Minibinder variants against a Planctomycetota MarR repressor

The target is the DNA-binding transcriptional repressor MarR from Planctomycetota.

Target sequence: MKQQERPGFLISRLAYLFRLRIEALLAENDCELSAEESALLMVLVESGQPLRRGEFAEIMLRDKTTITRQLDGLVAKGLVQRKQDPSDGRAFLIYPTSKGTRQINKILPAAKALRDSLKQGLTAEEWEIGMKAMRQMKDNLIAMDSKKVTPTPQRVRQPEHTDKSTS

Starting binder sequence: MSLKERLLASLEENIELARAGRGRLEIYNRLAARFMAKLDEPESIGEEAVAEEFLAATFDFKRSEEGDVEAILQDYLAIIRGI

Predicted complex (target, then binder):
């Protein structure tokens, strides 16, 4: 099997190409959002409910420190706000602002068109099978982390060689 | 019709649906769909305080798991009227 046909290579190249397309679409729509910021904001708006930092971390598959930094950036841009969680006074819930919601609404048609373009050359059955496979691969990788036994109470540090995404 | 007037009418309609026994999820979907359809209209841009409060209220409504649906909608109605 050639290197470029291996799943790790293909996954990393698809993620890179998709990120470039998202960045271009944000720029074309005059959105002052990074691809990472747009992903957080889109998850929040589409959920239709406020989310805690920990809920973001679970959905985004990112550590809480990274999520906090990204949420701080969105707060500074006036696209989200924090309100105290009434069920736990020491926790905060993250809400979109009207400005943040309009930013996401502005890019939704282009984001949908990009997603539909990924289906070109695939039957509906092929697309469904591919999506099931990707979800299972994600779950398999998550399960491998939960099976780790670490000698410290701190979280296990991930190796830095997995892909090219930078923060 | 202003954004405030439209959202108040929607809340009153959904209070009547709650009295008729409609469930929390159905009422949420009706409120959210109506709000999202109106958020980008010109009148909503001039009424940001109403938009912000209604957005927060619909988000809170979806996150809540319990409570009297009619009482919750009456609370939203009072808040929006006070703006």
């Amino acid at each position: 099997m050639k290197q470029q046909e291996r799943p790790g290579f293909l996954i990393s190249r698809l993620a890179y190409l998709f990120r470039l397309r998202i960045e271009a679409l944000l720029a074309e729509n005059d959105c002052e959002l990074s691809a990472e910021e747009s992903a957080l904001l889109m998850v929040l708006v589409e959920s239709g409910q406020p989310l805690r930092r920990g809920e973001f971390a679970e959905i985004m598959l990112r550590d809480k420190t990274t999520i906090t930094r990204q949420l701080d950036g969105l707060v500074a841009k006036g696209l989200v706000q924090r309100k105290q969680d009434p069920s736990d006074g020491r926790a905060f819930l993250i809400y979109p602002t009207s400005k943040g919601t309009r930013q996401i609404n502005k890019i939704l048609p282009a984001a949908k068109a990009l997603r539909d373009s990924l289906k070109q050359g695939l039957t509906a059955e092929e697309w469904e099978i591919g999506m099931k496979a990707m979800r299972q691969m994600k779950d398999n990788l998550i399960a491998m982390d939960s099976k780790k036994v670490t000698p410290t109470p701190q979280r296990v540090r991930q190796p830095e060689h997995t892909d090219k995404s930078t923060s | 019709m202003s954004l405030k007037e439209r959202l108040l009418a929607s809340l009153e309609e959904n209070i009547e649906l709650a009295r008729a026994g409609r469930g929390r999820l159905e009422i949420y979907n009706r409120l959210a769909a109506r709000f999202m359809a109106k958020l980008d209209e010109p009148e909503s841009i001039g009424e940001e305080a109403v938009a912000e409060e209604f957005l927060a209220a619909t988000f809170d409504f979806k996150r809540s798991e319990e409570g009297d649906v009619e009482a919750i909608l009456q609370d939203y109605l009072a808040i929006i009227r006070g703006i």

All structures and outcomes here are computed rather than measured, and real binding may differ.

The first variant puts L55A into helix 4 of the starting design, the initial template, and scores far below it. Binder L55 rests against target P96 and T97, whereas the alanine variant cannot be placed reliably on the target. A methyl group probably falls short of the surface that leucine covers.

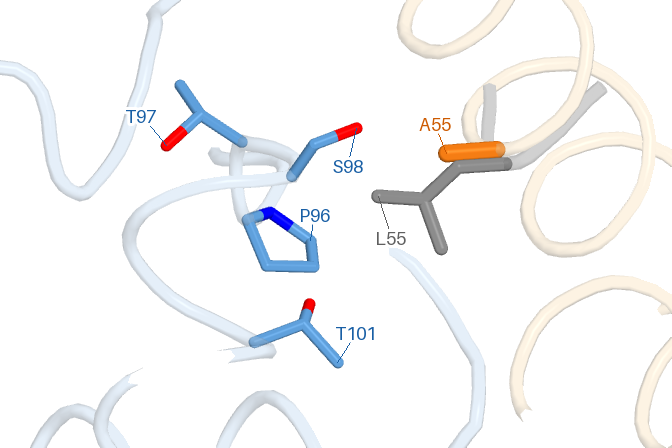
L55A near target P96, T97, S98 and T101, with the old side chain in gray, the new one in orange and target residues in blue. The close-ups each come from a single predicted structure, whose polar contacts are dashed; some don't hold up in repeat predictions, and the text doesn't count them.

A51M, a turn earlier in helix 4, improves predicted binding and becomes part of the template. Alanine and methionine both only graze target S98, so direct contact does not explain the gain. Elsewhere, binder L39 reaches target S98 and binder E53 forms a salt bridge with target K83, while binder E48 loses its bridge to target R102.

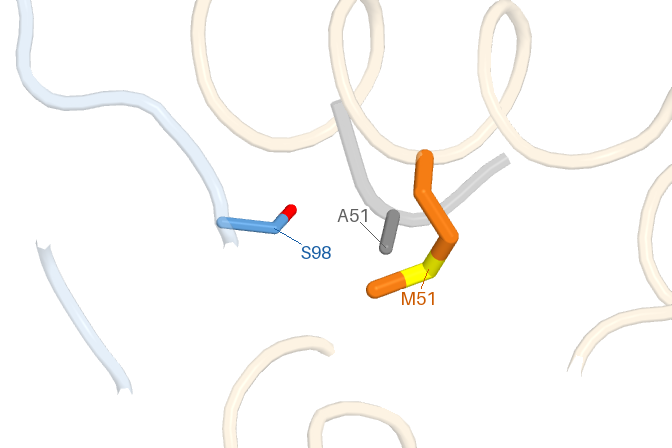
A51M beside target S98.

R63M, also in helix 4, is strongly disfavored by the calculation. The arginine hydrogen-bonds to the backbone of target P50, lies against target P50 and L93, and pairs with target E55, although it also sits near the positive charge of target R52. Methionine yields no dependable binding arrangement. It keeps a long side chain but has neither charge nor hydrogen-bond donors, which suggests that arginine's polar interactions outweigh any repulsion.

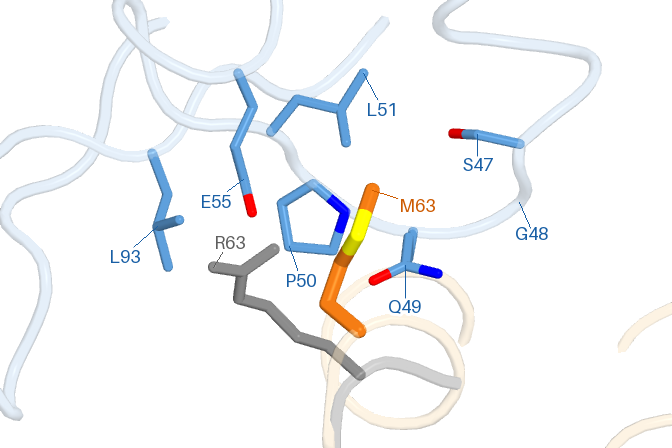
The R63M variant laid onto the template's pose, with target S47, G48, Q49, P50, L51, E55 and L93.

With L39F in helix 2, predicted binding is greatly reduced. Leucine sits against target S98, T101 and R102, but phenylalanine keeps no consistent contact with the target. Binder E41 and E48 now pair with target R102 and binder F59 meets target L44, while the bridge from binder E53 to target K83 disappears. The rigid ring may fit poorly in leucine's place and shift the binder.

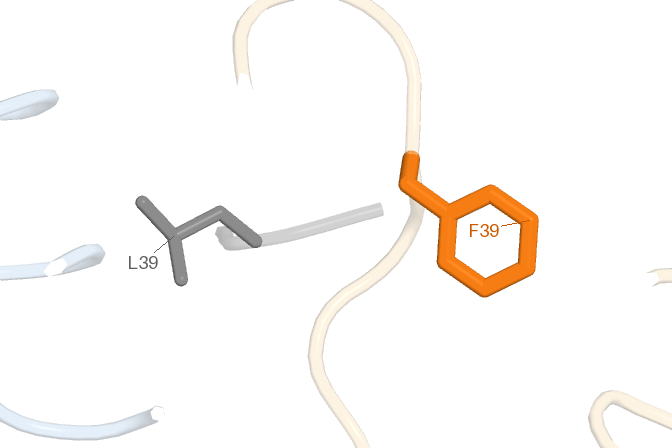
L39F with the old binder laid onto the new pose and no target residue near enough to draw.

E52D, in helix 4, scores far above the template and is carried forward alongside A51M. Like glutamate, aspartate touches target T97 and hydrogen-bonds to both the backbone and side chain of target S98, though it no longer packs against that serine. Binder E48 regains its salt bridge with target R102, and binder A56 and F59 pick up target K83 and L44, respectively. Making the same hydrogen bonds with a shorter side chain plausibly lets the helix settle closer.

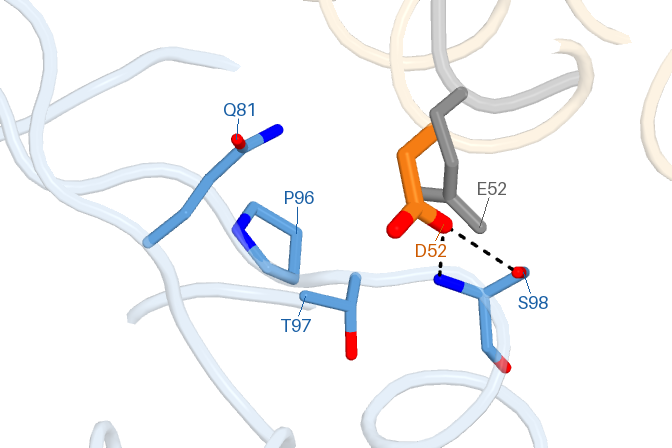
E52D among target Q81, P96, T97 and S98.

The calculation heavily disfavors D40F/D52S. In the template, binder loop residue D40 pairs with target R102 and binder D52 hydrogen-bonds to target S98; with both replaced, the binder's placement becomes uncertain. Phenylalanine cannot form a salt bridge, and serine is unlikely to reproduce a carboxylate's hydrogen bonds, but the loss cannot be assigned to either mutation alone.

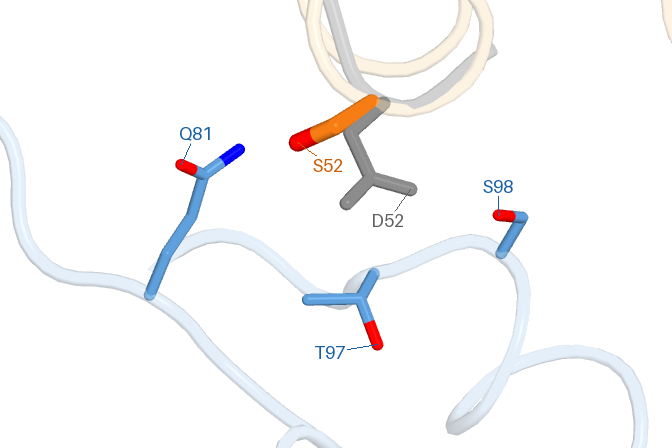
D52S, with the variant laid onto the template's pose, near target Q81, T97 and S98.

Y28H/A56Y scores below the template. In helix 2, histidine makes the same marginal contact with target G48 as tyrosine did. In helix 4, binder Y56 keeps alanine's contacts with target K83 and Y95 and extends to target Q81. Binder Y76 gains a hydrogen bond to target K83, but binder F59 loses target L44. The larger residue at position 56 may prop the helix away, though this pair does not separate the two effects.

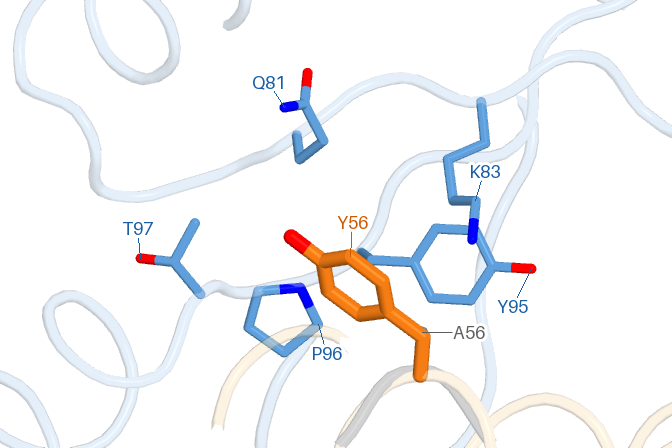
A56Y with target Q81, K83, Y95, P96 and T97.

M51A restores the starting alanine, and predicted binding is reduced. Either residue only brushes target S98, but binder A56 now loses contact with target K83. Methionine is thus preferred with either glutamate or aspartate at binder position 52, perhaps through an indirect effect on how helix 4 sits.

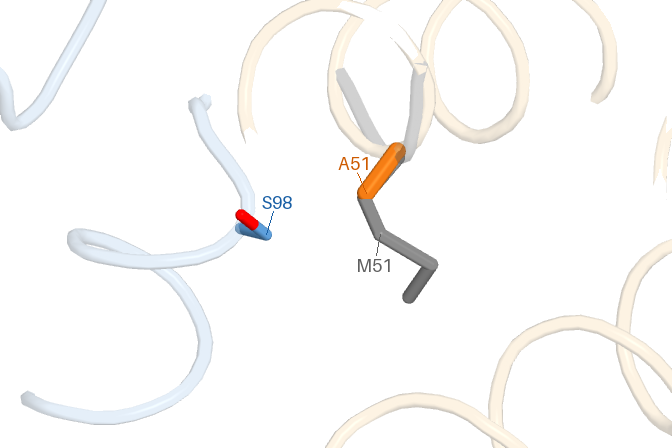
M51A next to target S98.

D75R, in helix 5, leaves predicted binding essentially unchanged. Aspartate has no lasting contact with the target, while the longer arginine reaches P86 in a target loop. This added contact seems to contribute little by itself, and the template keeps its aspartate.

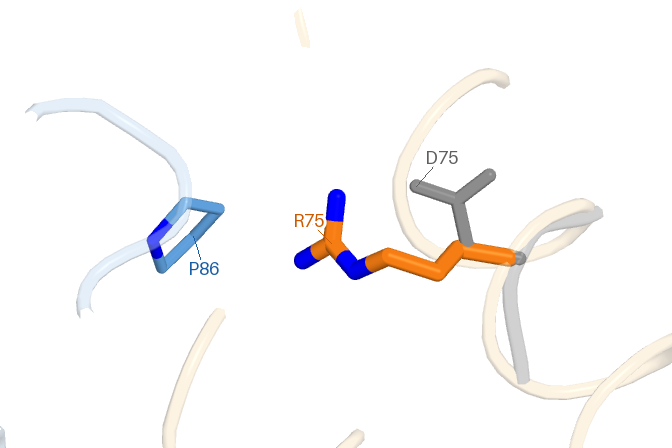
D75R and target P86.

The helix 1 mutation R6Q scores about level with the template and is not adopted. Neither side chain engages the target consistently, which fits the indifference to removing this charge.

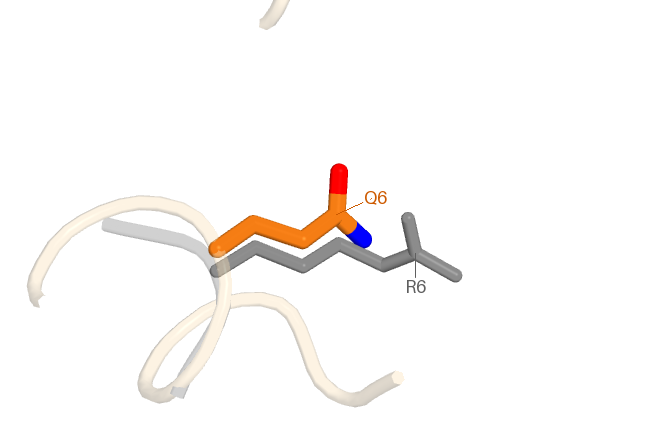
R6Q, with no target residue close enough to show.

M51N is disfavored by the calculation. Asparagine packs against target S98 more fully than methionine does, so closeness to that serine does not account for the ranking. Since both alanine and asparagine fall below methionine, a longer nonpolar side chain may be what suits this position.

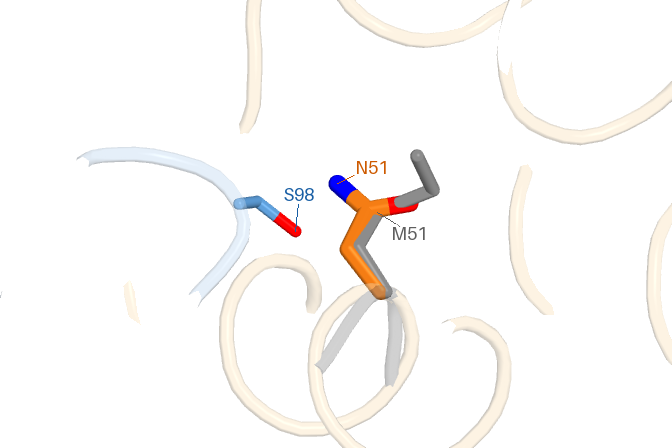
M51N alongside target S98.

For L39S/F59Q, predicted binding is sharply reduced. Serine gives up leucine's packing against target S98, T101 and R102, and the hydrogen bond from the binder backbone to R102 goes too. Glutamine still meets target G48, Q49, P50, Y95 and P96, but loses phenylalanine's contact with target L44. Closer contact between binder M51 and target S98 does not compensate. Both mutations make a hydrophobic interface residue polar, a likely cause of the drop, although their separate shares are unknown.

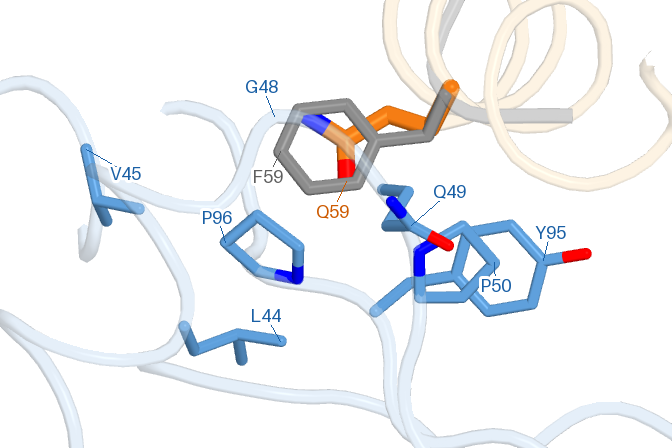
F59Q surrounded by target L44, V45, G48, Q49, P50, Y95 and P96.

A56L scores below the template. As with tyrosine at this position, leucine adds target Q81 to the contacts with target K83 and Y95, and this time the salt bridge from binder E53 to target K83 is lost. The single mutation supports the inference that there is little room for bulk here.

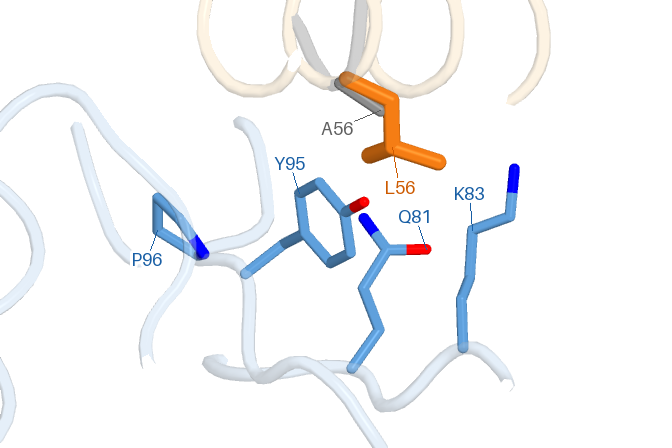
A56L facing target Q81, K83, Y95 and P96.

F61V/D75R is favored by the calculation, and both mutations enter the template. Binder position 61, in helix 4, has no persistent target contact as either phenylalanine or valine. Binder R75 just grazes target P86, which aspartate did not reach, and binder Y28 now sits more closely against target G48. Because D75R alone made little difference, F61V appears to matter, by itself or together with the arginine. Altered packing within the binder is possible, but the contacts do not establish a cause.

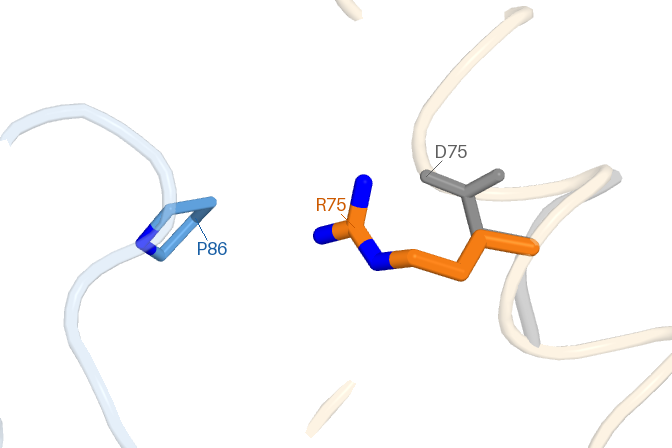
The D75R mutation near target P86.

With F35Y/D40L, predicted binding stays about the same, and the template is retained. In helix 2, phenylalanine lies against target S98 and T101; tyrosine keeps S98 and adds a hydrogen bond to it, but leaves T101. Leucine at position 40 drops aspartate's salt bridge with target R102 and finds no steady partner. That arginine also loses its hydrogen bond to the backbone of binder L39 and gains one with binder S44. These exchanges may roughly cancel.

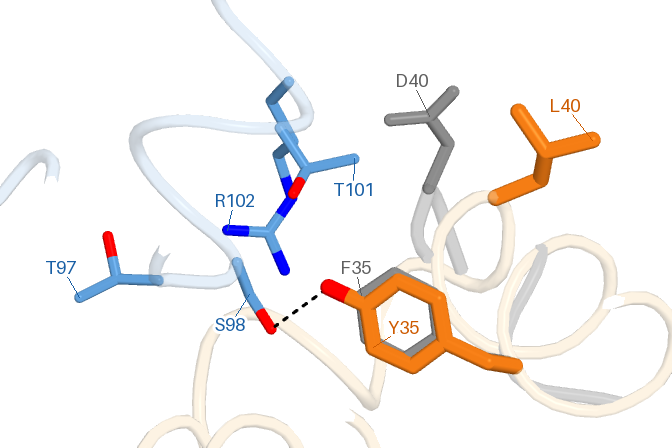
F35Y/D40L with target T97, S98, T101 and R102.

The best design overall carries A51M/E52D/F61V/D75R. It scores far above the starting design, and its interface is predicted with confidence.

Final binder sequence: MSLKERLLASLEENIELARAGRGRLEIYNRLAARFMAKLDEPESIGEEAVMDEFLAATFDVKRSEEGDVEAILQRYLAIIRGI

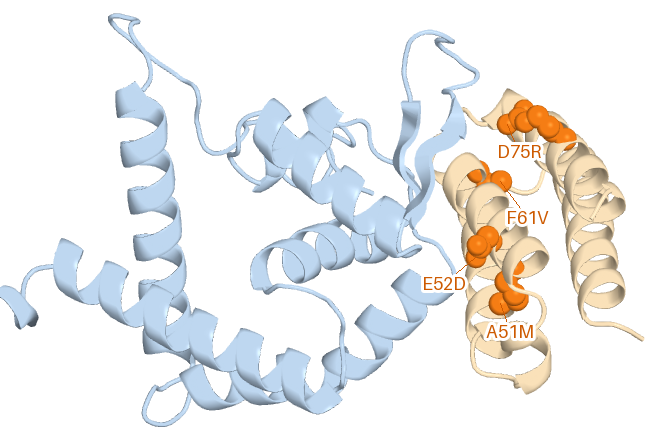
The whole final complex, with the target in pale blue, the binder in pale orange and side chains that differ from the start as orange spheres.

The predictions favor a binder that lays helix 4 across target Y95 through S98 and the target loop around G48 to P50. The clearest preferences are a short acidic side chain at binder position 52 to hydrogen-bond with target S98, leucine at 55 against target P96 and T97, and arginine at 63 for target E55 and the backbone of target P50. Helix 2 adds leucine at 39 against target S98, T101 and R102. Methionine at binder position 51, alanine at 56, and valine at 61 combined with arginine at 75 are also favored.

Binder F59 spans target P50, Y95 and P96 and looks worth keeping aromatic, though it was changed only in a pair. The modelled interface also joins binder E48, E53, D60 and K62 to target R102, K83, Y95 and the S47 backbone, respectively, but none of these binder residues was varied. The salt bridge from binder D40 appears dispensable, at least alongside F35Y. The predictions argue against trimming binder L55 to alanine, removing the charge of binder R63, placing a ring at 39, adding bulk at 56, or making 39 and 59 polar together.